The target is a DUF4377 domain-containing protein from Neisseria animaloris.

Target sequence: MNIFHKLTCLLTVAAGACTVSPASSDIYWVSGTKAECSAGAGKMMCLRVSKHPDLQQADWQYFYAPIKGFVFEEGILKKIEVRKTELVPETVPADASSIRYTLVRELEKRPDNPELYR

Starting nanobody binder, numbered sequentially along the chain: QVQLQESGGGLVQAGGSLRLSCAASGSISSLSNMGWYRQAPGKQRELVAVISGDITFYADSVKGRFTISRDNAKNTVYLQMDSLRPEDTAVYYCNAYTYKNGIKSYWGQGTQVTVSS

Backbone model:
Amino acid sequence: MNIFHKLTCLLTVAAGACTVSPASSDIYWVSGTKAECSAGAGKMMCLRVSKHPDLQQADWQYFYAPIKGFVFEEGILKKIEVRKTELVPETVPADASSIRYTLVRELEKRPDNPELYR
Amino acid sequence: QVQLQESGGGLVQAGGSLRLSCAASGSISSLSNMGWYRQAPGKQRELVAVISGDITFYADSVKGRFTISRDNAKNTVYLQMDSLRPEDTAVYYCNAYTYKNGIKSYWGQGTQVTVSS
């Protein structure tokens, strides 16, 4: 029933107004070292990720989710392109929405430097 | 414990070349990344080049002029320095890292490179 059926995409000759933008992705820097992080009542080893595109302004945060297709290499700093997909329940709303992270491509890798990229 | 010994520094005319060597000895089985840093008088130490396996990285100021390489059988890293400039004058330090059981960094004592104009 519904309100979405009334959203008329203006398919008239008037416009490109109904073009859907290409899917977008984010750029992450992934440190060559993991760090111990809190996971509820316990501990886990987290990736350290910066979403700032400029490595000199990196803001390293613990990253708790897996990134499908990503391969961690100890001592190697990587720049990657990541797609986020929101997962929603289909039939029984038992779970909250969650985000799946998927590697689109590895853009760069270099030997990590603990003196510069901490 | 790990010891790093640099060699190959010296005085050279601008436009000339030098090759630095750094031999690692001691408990070296877990060394991963090796590289070269330099410090000029009155300046902070800066990265020059680093290598891990086949992956290398260079500071912008030396790209195209310097080449890092490593002989894993000898546990030695090299820095070939070509087209030297007076601003390359510095003490060059070898550095190595291990990631086993936490991050540990080891430094050599440094070798002087002086480029005269």

All structures and binding effects here are computed, not measured.

## N33Q and I55E

The binder's N33, in CDR1, hydrogen-bonds to the backbone of target G75 and D112, while its I55, in CDR2, rests against target I76, K109, R110 and P111. May I ask whether N33Q with I55E is bad news for binding?

Yes, the prediction is very bad news, and the starting design remains the parent. No reliable pose emerges. Glutamine may overreach the backbone, or glutamate may sit poorly on nonpolar surface.

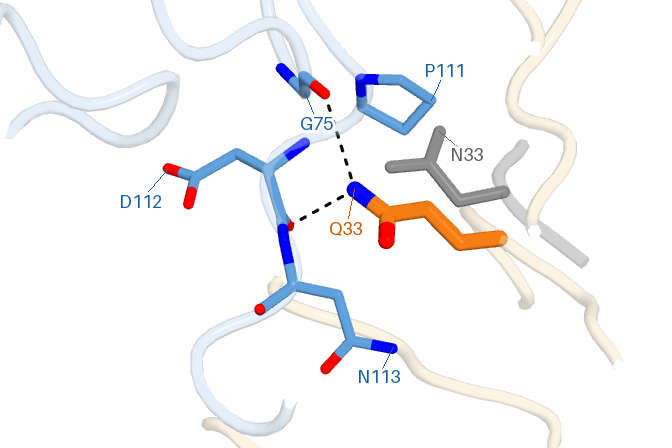
N33Q near target G75, P111, D112 and N113, with the old side chain gray, the new one orange and target residues blue. The close-ups each come from a single predicted structure, whose polar contacts are dashed; some don't hold up in repeat predictions, and the text doesn't count them.

## T56I and Y97V

The binder's T56, in CDR2, only grazes target P111, and its Y97, in CDR3, lies against target P114. How do T56I and Y97V affect affinity?

Predicted affinity increases, and this variant becomes the parent. I56 makes no lasting contact, while V97 still meets P114. Binder Y99 gains a hydrogen bond to the target's D112 backbone, S105 reaches target E115, and Y37 replaces L47 against target L116. The smaller valine may let CDR3 settle closer, though either swap could be responsible.

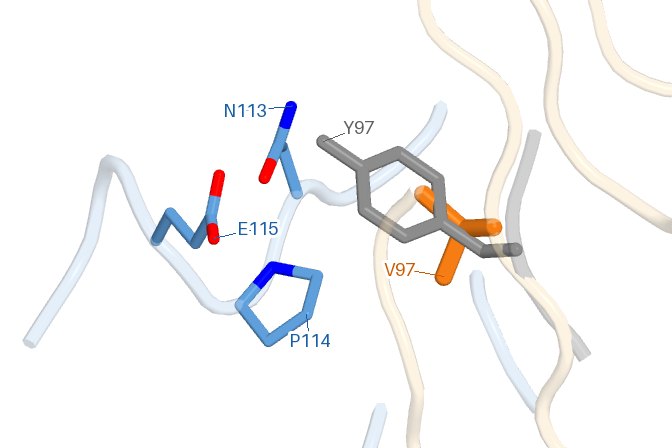
Y97V beside target N113, P114 and E115.

## I51L and Y99D

The binder's I51, in CDR2, just brushes target P111. Its Y99, in CDR3, covers target T33, E74 and G75 and bonds to the D112 backbone. Do I51L and Y99D weaken binding?

Yes, predicted binding falls sharply, with no convincing placement on the target. Aspartate gives up the ring and would bring negative charge near acidic E74 and D112, which makes it the likelier culprit.

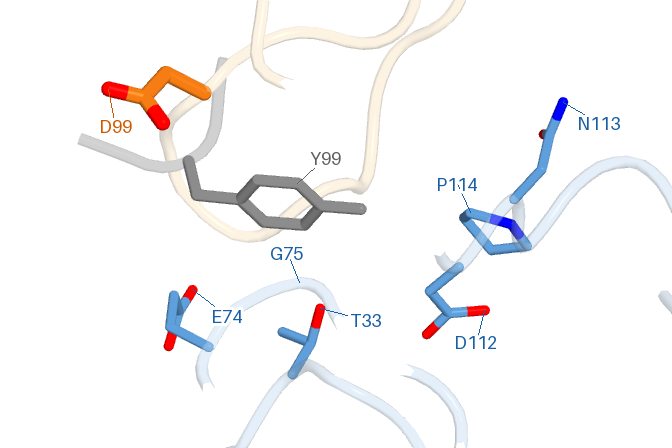
Y99D among target T33, E74, G75 and D112.

## I103L and S105Y

In the binder's CDR3, I103 touches target T33 and P114, and S105 hydrogen-bonds to target E115. If I drop the variant with I103L and S105Y, do I miss a better binder?

No, it is predicted to bind about the same, so the parent stays. Y105 lies against P114 and E115 and bonds to the E115 backbone, but L103 leaves T33 and binder V97 leaves P114. The gains and losses may simply cancel.

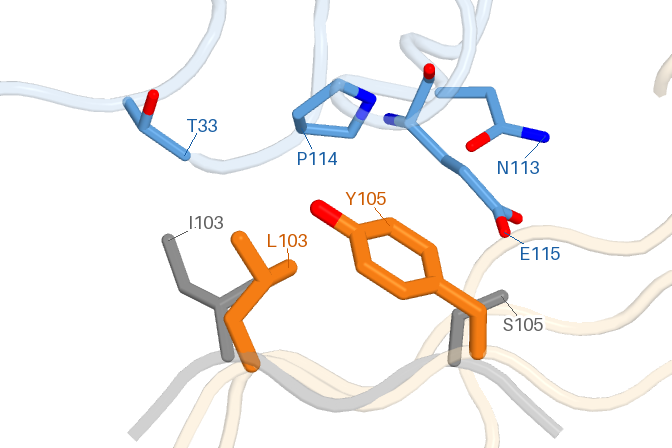
S105Y and I103L with target T33, N113, P114 and E115.

## I55D and F57Q

The binder's I55 sits on target I76 and K109 through P111, while its CDR2 neighbor F57 leans on target R110. Is binding weaker or stronger with I55D and F57Q?

Much weaker, by prediction, and without a trustworthy pose. Aspartate might seem a natural partner for lysine and arginine, but their long carbon stems also offer packing surface, which these polar replacements probably cover poorly.

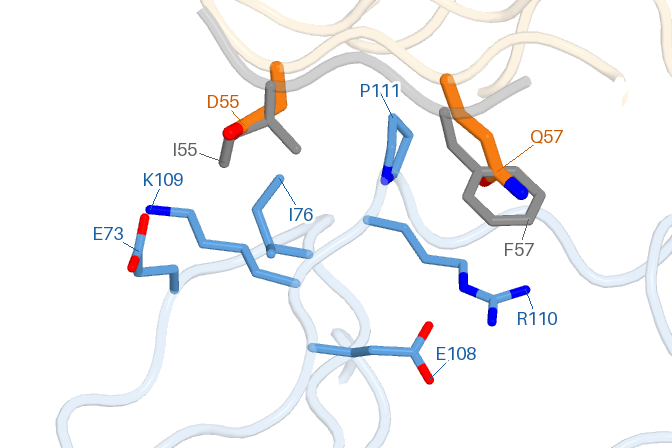
I55D and F57Q facing target I76, K109, R110 and P111.

## Y99K and I103V

The binder's Y99 contacts target T33, E74, G75 and D112, and its I103 spans target T33 and P114. Could Y99K and I103V cost the binder some grip?

Yes, the modelled grip loosens greatly, leaving the pose uncertain. Lysine's charge complements the nearby acids, yet it apparently cannot make up for losing tyrosine's ring and hydroxyl along with some reach at position 103.

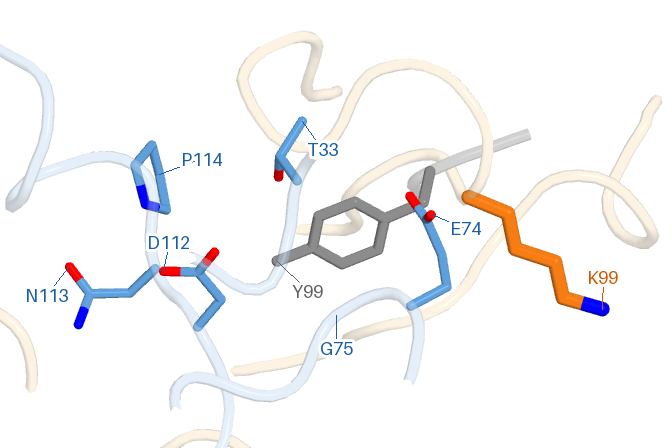
Y99K near target T33, E74, G75 and D112.

## I55T and F57N

Return to the binder's I55, on the patch around target I76 and P111, and its F57, on target R110. Would you say the uncharged swaps I55T and F57N are bad news?

Yes, predicted binding is far worse, and no dependable pose appears. Since neither swap adds charge, lost hydrophobic surface is a plausible explanation both here and for I55D with F57Q.

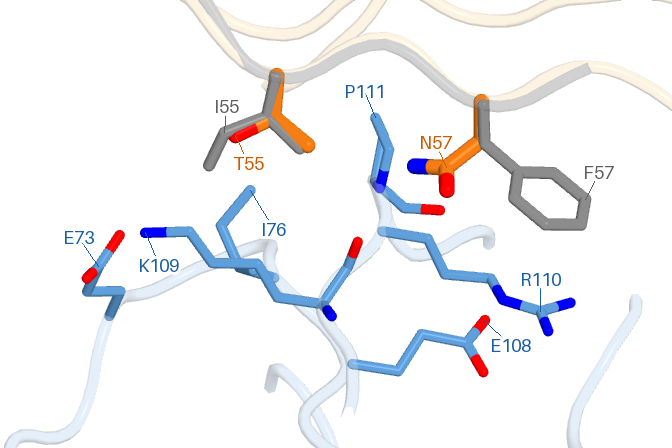
I55T and F57N, laid onto the parent's pose, with target I76, K109, R110 and P111.

## N95H and S105R

In the binder's CDR3, N95 hydrogen-bonds to target N113 and S105 to target E115. What do N95H and S105R do to affinity?

Computed affinity decreases. R105 forms a salt bridge with E115 and bonds to the target's P114 backbone, while H95 switches from N113 to E115. However, binder Y99 loses its bond to target D112, and packing on target P111 and L116 thins. The attractive new contacts seem to come at the expense of established ones.

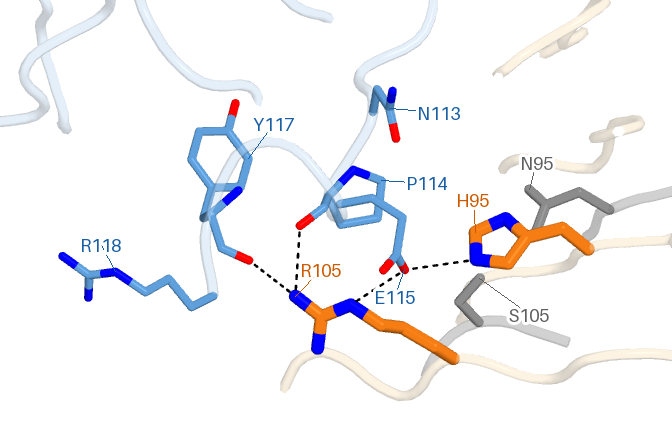
S105R and N95H around target N113, P114 and E115.

## N33Y and I55H

The binder's N33 bonds to the backbone of target G75 and D112 and touches P111, part of the patch under binder I55. Does binding weaken with N33Y and I55H?

Yes, severely in the prediction, which offers no credible pose. Tyrosine probably cannot reproduce asparagine's short-range bonds, and histidine is a more polar cover for the patch than isoleucine.

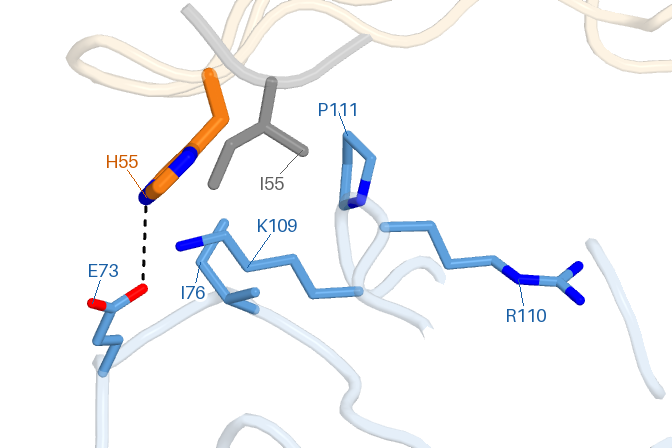
I55H beside target E73, I76, K109, R110 and P111.

## F57N and S105G

The binder's F57 rests on target R110, and its S105 bonds to target E115. I'm tempted to set aside F57N with S105G: would that mean missing a better binder?

No, let it go, because expected binding declines steeply. The pose is unresolved, but glycine has no hydroxyl to offer E115 and asparagine has little nonpolar surface for R110, so separate parts of the interface may suffer together.

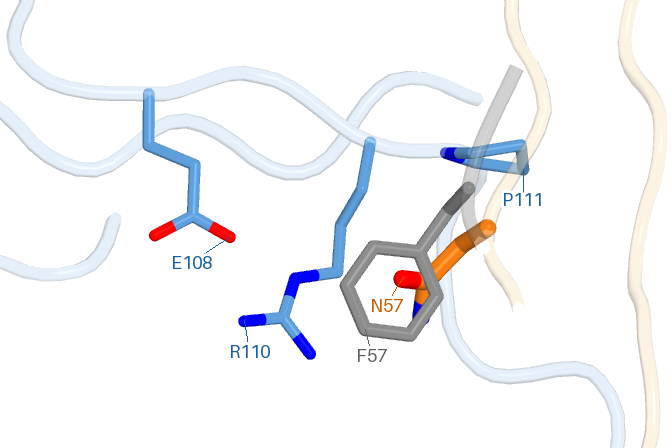
F57N near target E108, R110 and P111.

## F57N and Y99P

The binder's F57 ring meets target R110, while its Y99 meets target T33, E74, G75 and D112. Which way does binding go with F57N and Y99P, weaker or stronger?

It is predicted to be far weaker, with no clear docking position. Losing both rings probably strips away packing, and proline may also distort CDR3 by restricting its backbone.

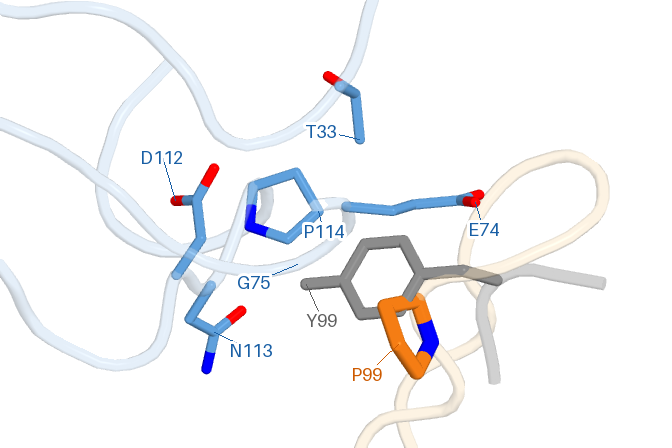
Y99P with target T33, E74, G75 and D112.

## N33Q and V50F

The binder's N33 and its CDR2 residue V50 both touch target P111, and N33 also bonds to target G75 and D112. Might N33Q and V50F loosen the binder's hold?

Yes, the computed hold slackens drastically, and no pose can be trusted. Both variants carrying N33Q fare badly, hinting that side-chain length matters there, although neither separates it from its companion swap.

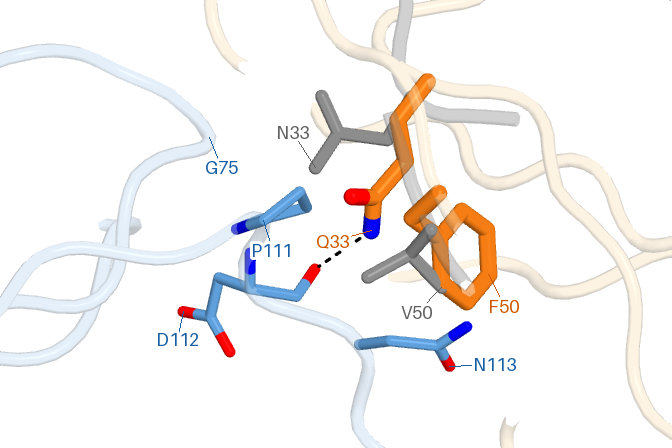
N33Q and V50F near target G75, P111, D112 and N113.

## F57M and Y99L

Again the binder's F57 lies on target R110, and its Y99 covers target T33, E74 and G75 while bonding to D112. May I ask whether the hydrophobic swaps F57M and Y99L spell trouble?

Yes, serious trouble for predicted binding. M57 and L99 keep those packing partners, but the bond from position 99 to D112 disappears. Amid other rearrangements, so do bonds from binder N33 to G75 and binder Y37 to target N113. Hydrophobic contact alone may not be enough at position 99.

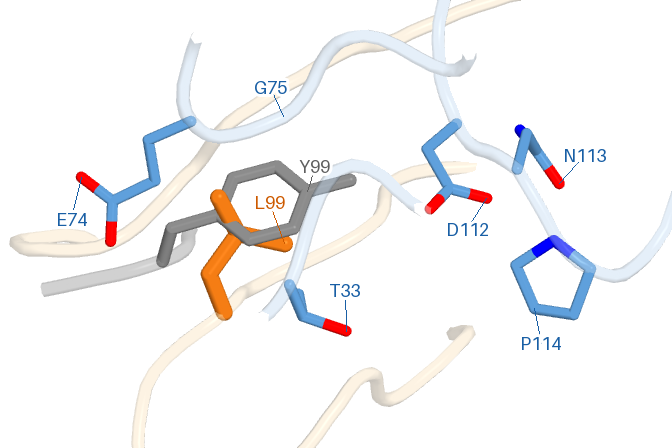
Y99L against target T33, E74, G75 and D112.

## V50W and S52G

In the binder's CDR2, V50 and S52 both sit against target P111. How would you judge the effect of V50W and S52G on affinity?

Modelled affinity drops a long way. There is no reliable pose to explain why; tryptophan's double ring may fit poorly, or glycine may leave the loop too flexible.

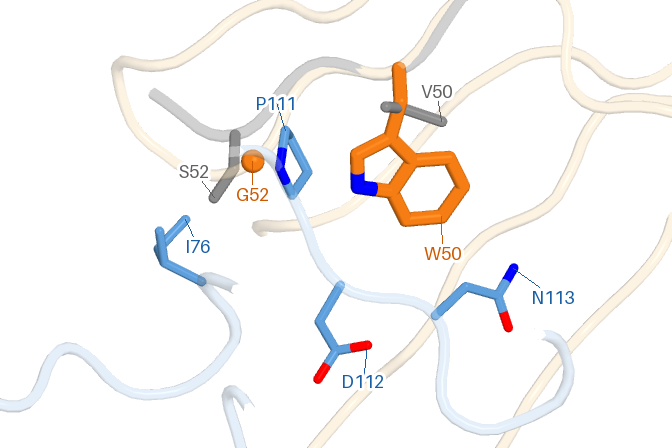
V50W and S52G, laid onto the parent's pose, with target I76, P111, D112 and N113.

## N33K and V50F

The binder's N33 holds the backbone of target G75 and D112 and shares target P111 with binder V50. Do N33K and V50F weaken binding?

Yes, the predicted loss is large, and the binder finds no definite position. Like glutamine and tyrosine, lysine may be too long for asparagine's role in the parent's pose. The contribution of V50F remains unknown.

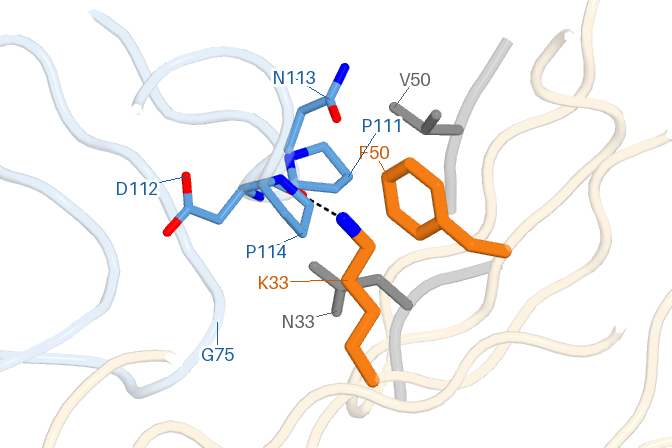
N33K and V50F beside target G75, P111 and D112.

## V50Y and F57L

The binder's V50 touches target P111, and its F57 touches target R110. Suppose I leave out V50Y with F57L: am I passing over a better binder?

Yes, keep it: it is predicted to bind better and becomes the parent. The pose shifts, with Y50 still on P111 and L57 spreading across target I76, K109, R110 and P111. Binder L47 also reaches P111, and binder S52 meets I76 and bonds to the target's E74 backbone.

Binder N33 gives up its backbone bonds, so they appear dispensable in this arrangement. The gain probably comes from reseating CDR2, and the credit belongs to the pair of swaps.

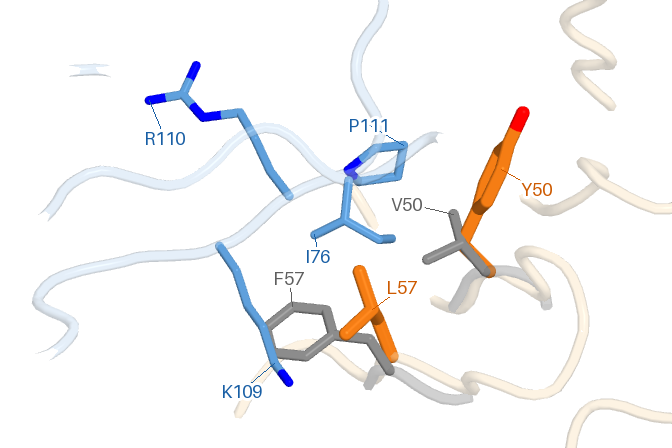
F57L and V50Y with target I76, K109, R110 and P111, the old binder laid onto the new pose.

## L57I and Y99V

The binder's L57 now covers target I76 and K109 through P111. Its Y99 touches target T33 and bonds to the backbone of G75 and D112. Could L57I and Y99V cost some grip?

Yes, a great deal of the predicted grip goes. In a shifted pose, I57 retains only K109 and R110, while V99 touches target T33 and E74 without the backbone bonds. Valine's side chain cannot supply those bonds, and isoleucine's earlier branch may suit the patch less well.

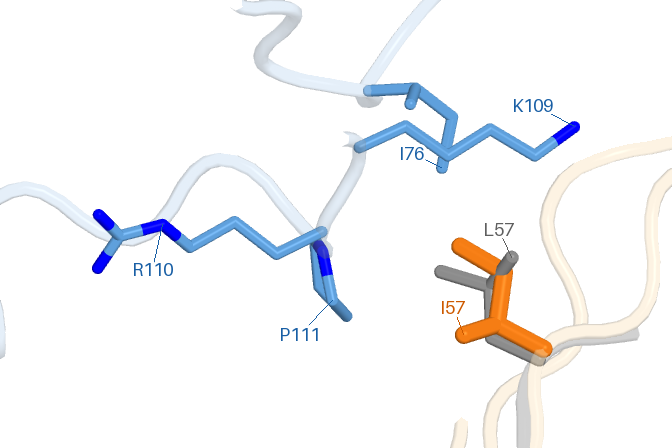
L57I facing target I76, K109, R110 and P111.

## Y50I and N95Q

The binder's Y50 lies on target P111, while its N95 scarcely reaches target N113. Weaker or stronger with Y50I and N95Q?

Far weaker, as computed. The pose moves, I50 touches target P111, N113 and L116, and binder Q95, N33 and Y37 all bond to N113. Yet binder L47 leaves P111, Y37 leaves L116, and S52 loses its bond to target E74. The new bonds apparently do not repay the disturbance to the parent's fit.

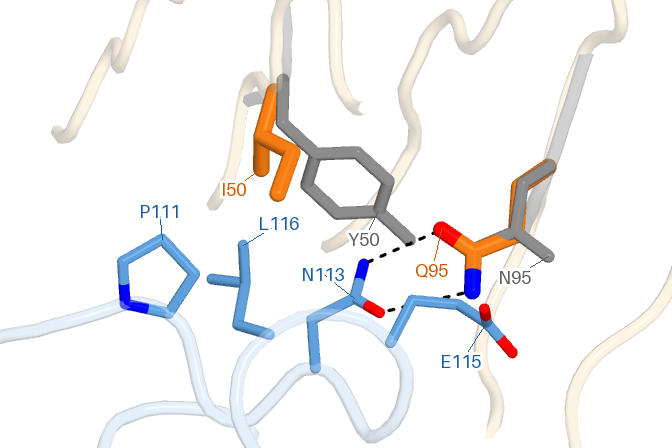
Y50I and N95Q with target P111, N113, E115 and L116, the old binder laid onto the new pose.

## What does this target want?

The best design carries T56I, Y97V, V50Y and F57L. It is predicted to bind far better than the start, with moderate confidence in its interface.

Final sequence: QVQLQESGGGLVQAGGSLRLSCAASGSISSLSNMGWYRQAPGKQRELVAYISGDIILYADSVKGRFTISRDNAKNTVYLQMDSLRPEDTAVYYCNAVTYKNGIKSYWGQGTQVTVSS

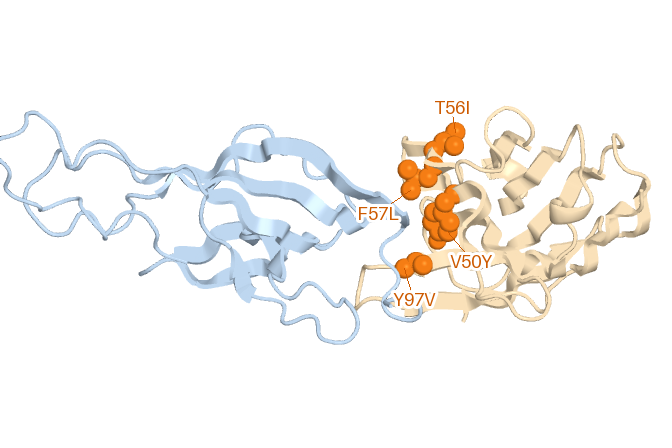
The whole final complex, target pale blue and binder pale orange, with side chains that differ from the start as orange spheres.

Because the swaps come in pairs, preferences at single positions are inferences. The predictions favor covering the target's I76 and K109 through P111 with leucine at binder position 57, together with tyrosine at 50 and leucine at 47 against P111. Nearby, the binder's small, polar S52 bonds to the target's E74 backbone, and its I55 ends up against target E73.

In CDR3 they favor tyrosine at 99, which combines packing with hydrogen bonds to the backbone of target G75 and D112. Compact V97, hydrophobic I103 and hydrogen-bonding S105 follow the target's loop from N113 to E115, where leucine at 103 with tyrosine at 105 is also tolerated. The binder's framework residues Y37, Q44 and W107 extend the interface across target E115, L116 and R118.

The predictions disfavor variants that replace binder Y99, put polar or charged residues at 55 or 57, or enlarge N33 or N95. They also caution against gaining a salt bridge or hydrogen bond at the cost of existing packing and bonds to the target's backbone.